Scientist: The target is a DUF6916 domain-containing protein from Alphaproteobacteria, possibly one domain of it, and the binder is an 88-residue helical minibinder.

Target sequence: MFDLTTATADQFDEFQDQEFVVISVSEPITLKLIEVKKLGSGERDGGAFSLLWQGPATPILSQEIHRISHPIIGEQEIFLVPVAEKDVGLQYEAVFT

Starting binder: QKKSKKERLDEFLVEKRLELRKILKEELGLSDKEINQASAIFISGGRALYDGNEEFIKKYMFPDSKDELYEVINKLFRETIKEFDKLQ

Co-folded model of the target and the binder:
């Protein structure tokens, strides 16, 4: 069972380039996990890390906890921060320290 | 082999979030959940600020921020970036 309180960057590496679905909104939104990045030491074993998702041009997700689903990881509550604007849509980051 | 400037910035921001967490807990009495969210904003926003994307930060990261929380995070952003630049 995936537990975000103890998860590591290495556990997410295998899901890079896969699609996740935001289900906390009225119509599901697909995000593509495009980067798993180690951020140095934090409080968790294995160090701090971040996940970067590519979203669609519309709709734009607000900065809040979203419920995000993946067939293997299950449904997880993840705080998303908008971090970049691309022609194809905003990119969102989740940081785990 | 050698860490890039961006990698060093990331590590510096992660370390400096501990100072933010202390301030938010001791001075504002925020919950652990609120502090964790503020820490994520601080790390992501610090990179954006370093890259000169201040208008993006205001538009998307702090659209409805409470004045006190915003002021604390923004002040620490600026102090952290200044300190990082001195160490380079």

What is the site like?

Colleague: It is mostly strands. The target's Leu39, Phe79, Val81, Pro82, Val83 and Val95 offer nonpolar surface, with charges nearby at Lys37, Glu43, Glu85 and Glu93. All structures and outcomes here are computed predictions, untested by experiment.

Scientist: Each round makes replacements in the template, the best binder so far. What happens with R47Q and M61G?

Colleague: Arg47, in helix 2, forms a salt bridge with target Glu93, close to the like-charged Lys37. Met61, in helix 3, rests on target Val81 and Val83, and has a backbone hydrogen bond with Gln63. The variant is predicted to bind far more weakly. Gln47 only grazes Glu93, Gly61 loses its hold, and the binder shifts, parting its Val14 from target Leu39. Glycine removes nonpolar bulk and can loosen a helix, but either replacement could contribute.

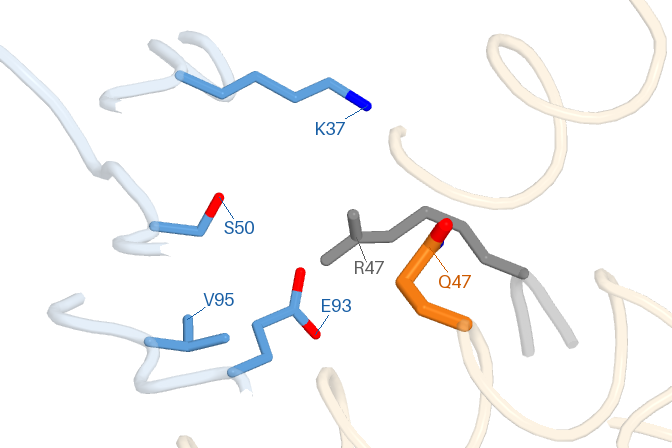
R47Q near target Lys37 and Glu93, with the old side chain gray, the new one orange and target residues blue. Here and below, any dashes link polar atoms that lie close in one sampled model; the discussion ignores those that don't recur across predictions.

Scientist: What about V14T, in helix 1?

Colleague: Val14 lies against target Leu39 and Ala48. Predicted binding is about the same. Thr14 hydrogen-bonds to the Leu39 backbone, perhaps offsetting the lost nonpolar contact.

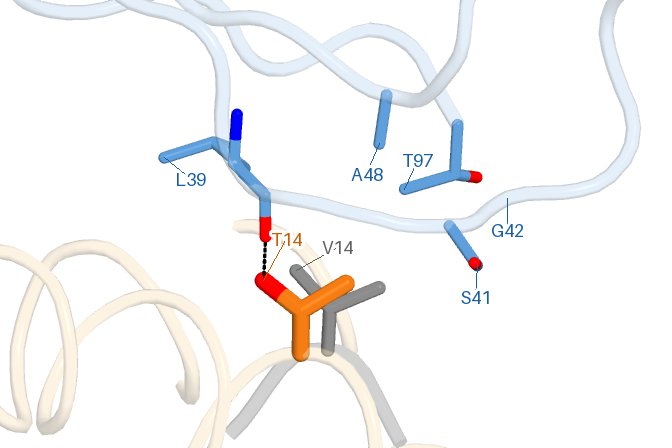
V14T beside target Leu39 and Ala48.

Scientist: And Q37E, in helix 2?

Colleague: Gln37 leans on target Phe79. The variant is expected to bind about as well as the template. Glu37 keeps that contact and reaches target Ile65. The two side chains are similar in shape, which may matter more here than charge.

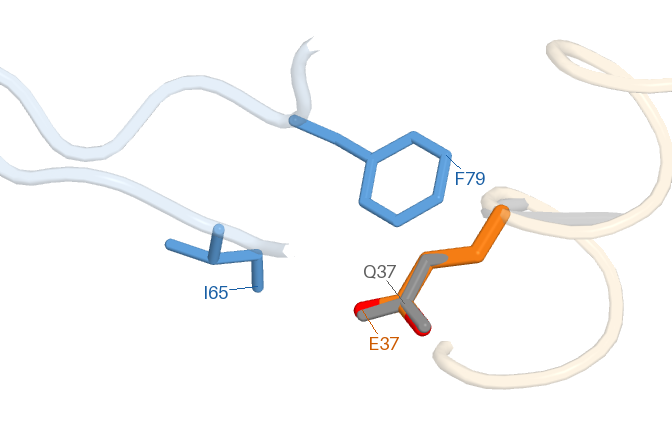
Q37E with target Ile65 and Phe79.

Scientist: How do I41A and R47K fare together?

Colleague: Ile41, in helix 2, sits against target Gln63 and Phe79, while Arg47 pairs with Glu93. This design is predicted to bind worse. Lys47 preserves the salt bridge, but Ala41 only skims the surface. Lost bulk at 41 is the likelier cause, though it is not isolated.

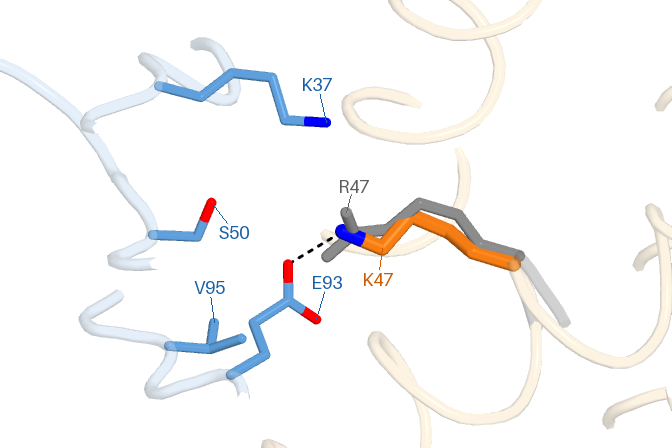
R47K near target Lys37 and Glu93.

Scientist: What does A48I do?

Colleague: The binder's Ala48, in helix 2, has no lasting contact with the target. With isoleucine, the design is predicted to bind more tightly and becomes the template. Ile48 reaches target Val83, which the binder's Met61 now leaves, and the binder's Tyr60 gains a hydrogen bond to target Glu85. The larger side chain probably fills nonpolar space that alanine leaves open.

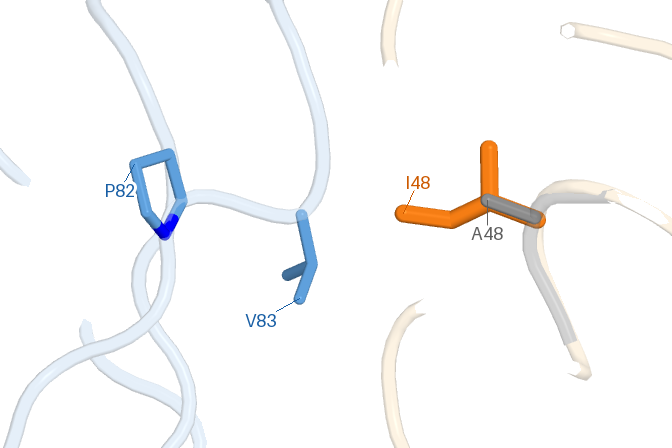
A48I beside target Pro82 and Val83.

Scientist: On that template, what about R47N?

Colleague: Arg47 still pairs with target Glu93 near Lys37. Predicted binding hardly changes. Asn47 makes no regular contact, so the salt bridge seems dispensable, perhaps because repulsion from Lys37 cancels its benefit. That casts more suspicion on M61G and I41A in the earlier pairs.

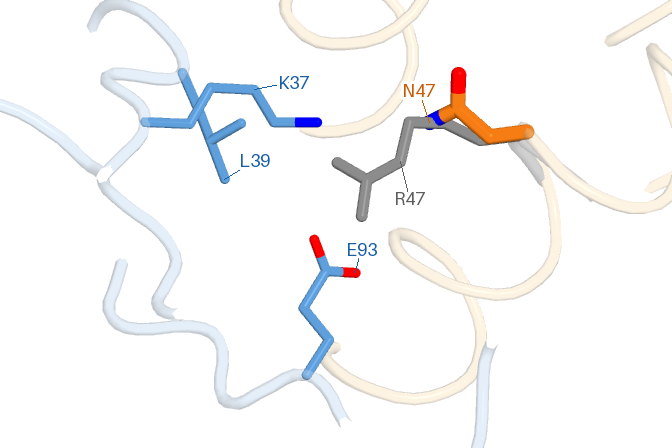
R47N near target Lys37 and Glu93.

Scientist: Next come K33Y and F56M.

Colleague: Lys33, in helix 2, just brushes target Ile65. Phe56, in helix 3, covers the target from Pro82 to Glu85. The pair is predicted to bind much like the template. Tyr33 settles against Ile65 and Met56 covers the same stretch as before, suggesting that a long nonpolar side chain can stand in for the ring.

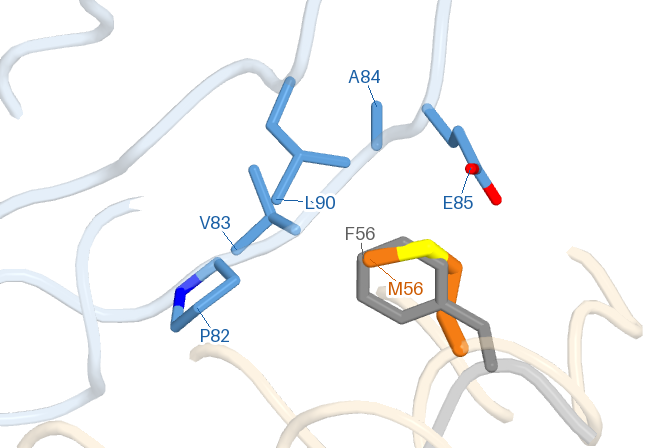
F56M along target Pro82, Val83, Ala84 and Glu85.

Scientist: And I43F, in helix 2?

Colleague: Ile43 meets target Val95. A weaker binder is expected. Phe43 touches Leu39 as well, but the backbone hydrogen bond between binder Met61 and target Gln63 disappears. The ring may be too bulky, nudging the binder out of its fit.

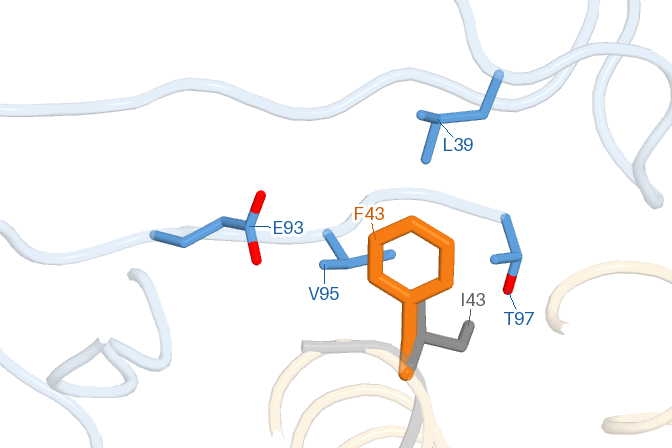
I43F with target Leu39 and Val95.

Scientist: How about A40S, on the same helix?

Colleague: Ala40 rests on target Phe79. There is no real change in predicted binding. Ser40 keeps the contact, probably because it is nearly as small.

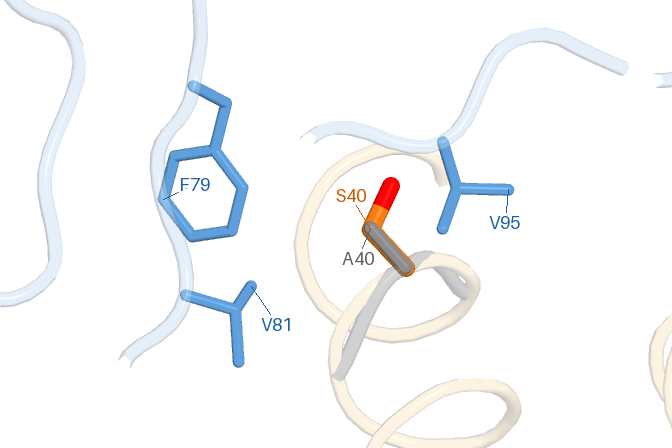
A40S near target Phe79, Val81 and Val95.

Scientist: What comes of E11D, in helix 1?

Colleague: Glu11 lies against target Gly40. The variant is expected to be an equally strong binder. The shorter Asp11 hydrogen-bonds to the Gly40 backbone, apparently an even trade.

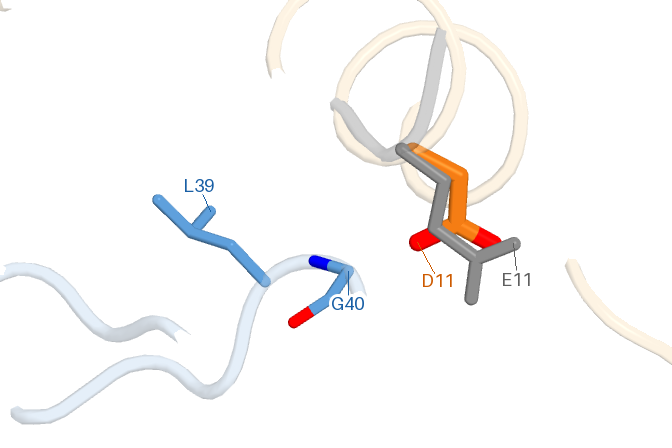
E11D beside target Leu39 and Gly40.

Scientist: And S44D with F56N?

Colleague: Ser44, in helix 2, touches target Val81 and hydrogen-bonds to Glu93, while Phe56 covers Pro82 to Glu85. Together they are predicted to bind more weakly. Asp44 puts a negative charge beside Glu93, Asn56 comes away from the target, and the backbone bond to target Gln63 is lost. The binder's Arg47 gains contacts, including a salt bridge to target Glu35, but repulsion, lost nonpolar cover or both may outweigh them.

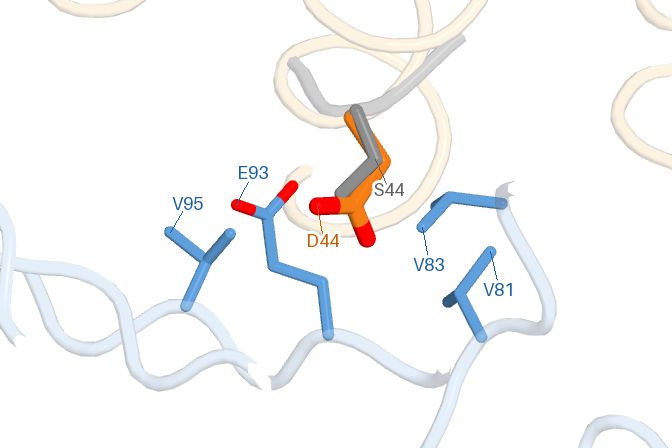
S44D among target Val81, Val83 and Glu93.

Scientist: What about Y60N, in helix 3?

Colleague: Tyr60 touches the target's Ile60, Pro82 and Leu90 and hydrogen-bonds to its Glu85. The design is predicted to bind about equally well. Asn60 retains only Pro82, and the contacts do not explain why this costs so little.

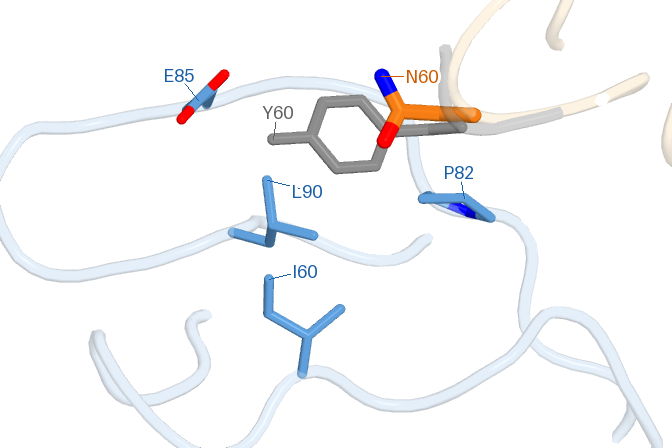
Y60N with target Ile60, Pro82, Glu85 and Leu90.

Scientist: Now M61I and L76R?

Colleague: Met61 touches target Val81 and has its backbone bond with Gln63. Leu76, in helix 4, makes no lasting target contact. The result is expected to be a stronger binder, and both replacements enter the template. Ile61 keeps the bond and lies against Pro82 instead, while the binder's Lys33 settles onto target Ile65. Arg76 stays off the target. A snugger fit at 61 is plausible, but an indirect effect of Arg76 cannot be excluded.

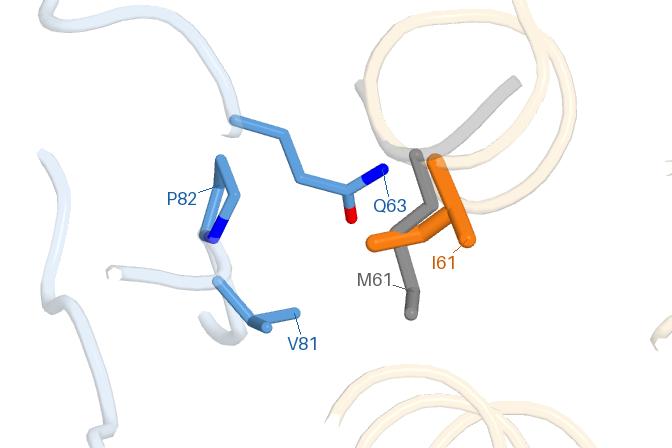
M61I beside target Gln63, Val81 and Pro82.

Scientist: What happens with R17M and Y60S?

Colleague: Arg17, in helix 1, forms a salt bridge with target Glu43 and a hydrogen bond with Thr97. Tyr60 contacts target Pro82, Glu85 and Leu90. This variant is predicted to bind worse. Met17 still touches Thr97 but makes neither polar link, and Ser60 scarcely reaches Pro82. Since asparagine is tolerated at 60, losing Arg17 is the likelier cause, although serine may contribute.

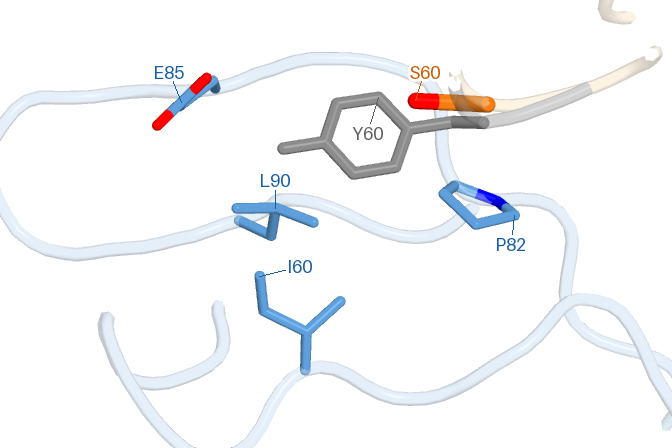
Y60S near target Pro82, Glu85 and Leu90.

Scientist: And S65P with Y70E?

Colleague: The binder's Ser65, in a loop, has no regular target contact, and Tyr70, in helix 4, grazes target Gln63. Predicted binding stays roughly level. Neither new residue engages the target, so both positions seem peripheral.

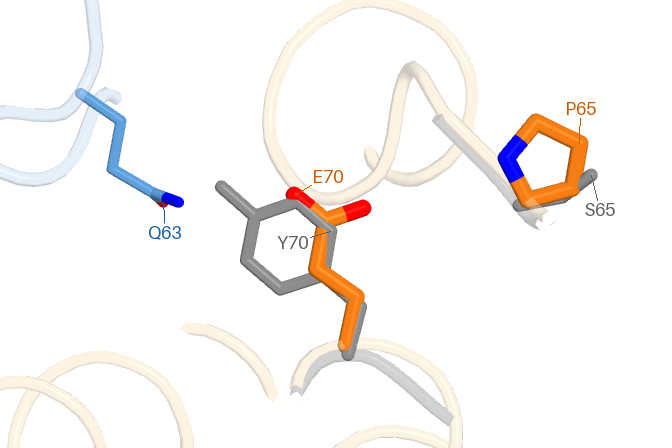
Y70E and S65P, shown with target Gln63.

Scientist: How does I41L do?

Colleague: Ile41 sits against target Gln63 and Phe79. With leucine, the design is predicted to bind more weakly. Leu41 keeps Gln63 but trades Phe79 for Val81, and the binder's Lys33 leaves target Ile65. Leucine is the same size but branches farther from the backbone, so shape appears to matter. Alanine also loses most of the Phe79 contact.

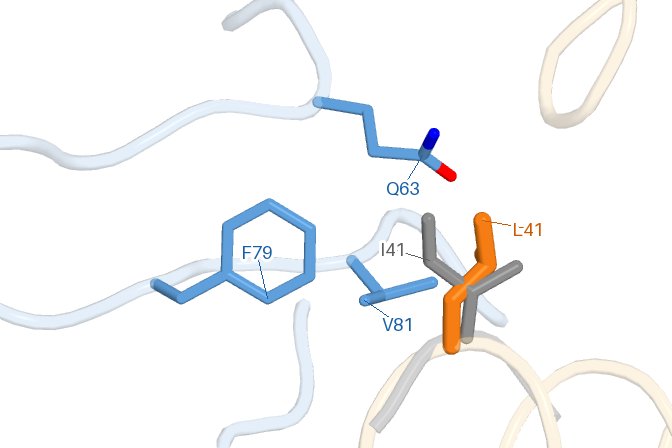
I41L among target Gln63, Phe79 and Val81.

Scientist: What about R21K, in helix 1?

Colleague: Arg21 has no lasting target contact. The variant is expected to bind about as tightly as the template. Lys21 forms a salt bridge with target Glu43, which may add little because the binder's Arg17 already pairs with it.

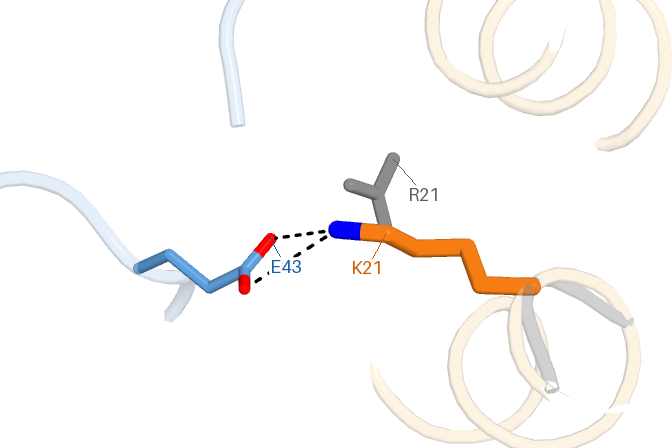
R21K with target Glu43.

Scientist: And R21K combined with Q37E?

Colleague: In the template, Arg21 is off the target and Gln37 touches target Ile65 and Phe79. Again, predicted binding is essentially unchanged. Lys21 pairs with Glu43 and Glu37 keeps both contacts, consistent with each replacement being neutral alone.

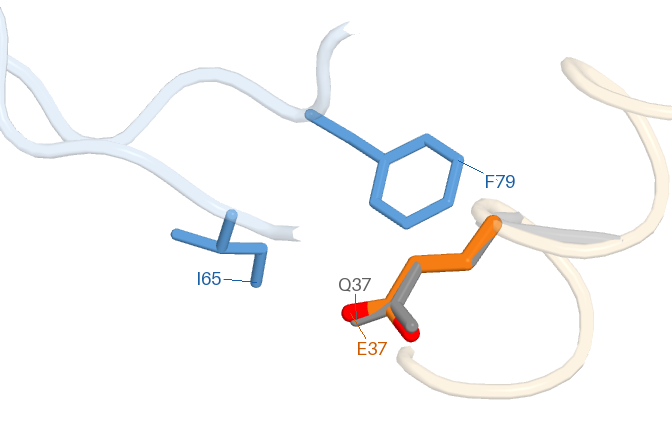
Q37E against target Ile65 and Phe79.

Scientist: What do I48D and Y60I do?

Colleague: Ile48 rests on target Val83, and Tyr60 contacts Pro82, Glu85 and Leu90. A far weaker binder is expected. Asp48 still meets Val83, while the binder's Ile60 keeps only Pro82. Asparagine at 60 loses similar contacts harmlessly, so the likelier cost is pressing a charge against a nonpolar surface at 48, though the effects are not separated.

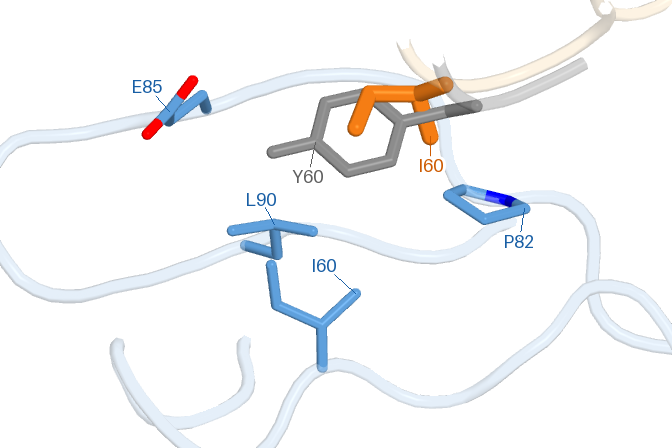
Y60I near target Pro82, Glu85 and Leu90.

Scientist: Which design comes out best overall?

Colleague: The template carrying A48I, M61I and L76R. It is predicted to bind far better than the starting design, and its interface is modelled with confidence.

Final binder: QKKSKKERLDEFLVEKRLELRKILKEELGLSDKEINQASAIFISGGRILYDGNEEFIKKYIFPDSKDELYEVINKRFRETIKEFDKLQ

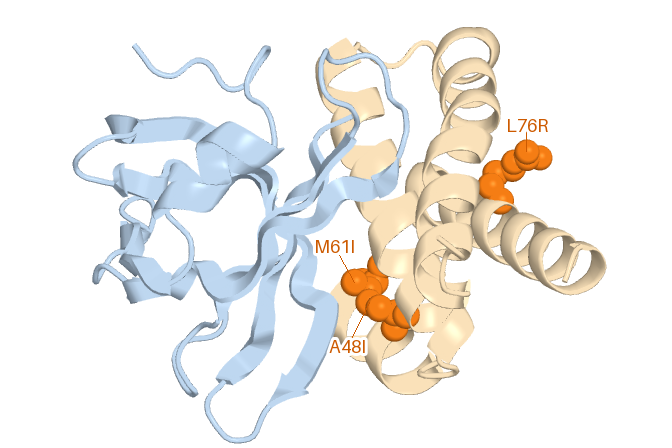
The final complex, with the target pale blue, the binder pale orange and side chains that differ from the start as orange spheres.

Scientist: So what does this target want from a binder?

Colleague: The predictions favor well-fitted nonpolar side chains from helices 2 and 3: isoleucine at 41 against target Phe79, at 43 against Val95 and at 48 against Val83. Isoleucine at 61, by Pro82 with a backbone bond to Gln63, is also favored, with Arg76 sharing the credit. Evidence from paired replacements supports phenylalanine or methionine at 56, serine at 44 beside target Glu93, and arginine at 17 for target Glu43 and Thr97.

Binder positions 11, 14, 21, 37 and 40 accept similar side chains, and 47 and 60 tolerate asparagine, while extra polar links alone bring no predicted gain. The predictions argue against leucine at 41 and phenylalanine at 43. Less directly, they disfavor stripping the side chain at 41 or 61, a small polar residue at 56, and a negative charge at 44 or 48.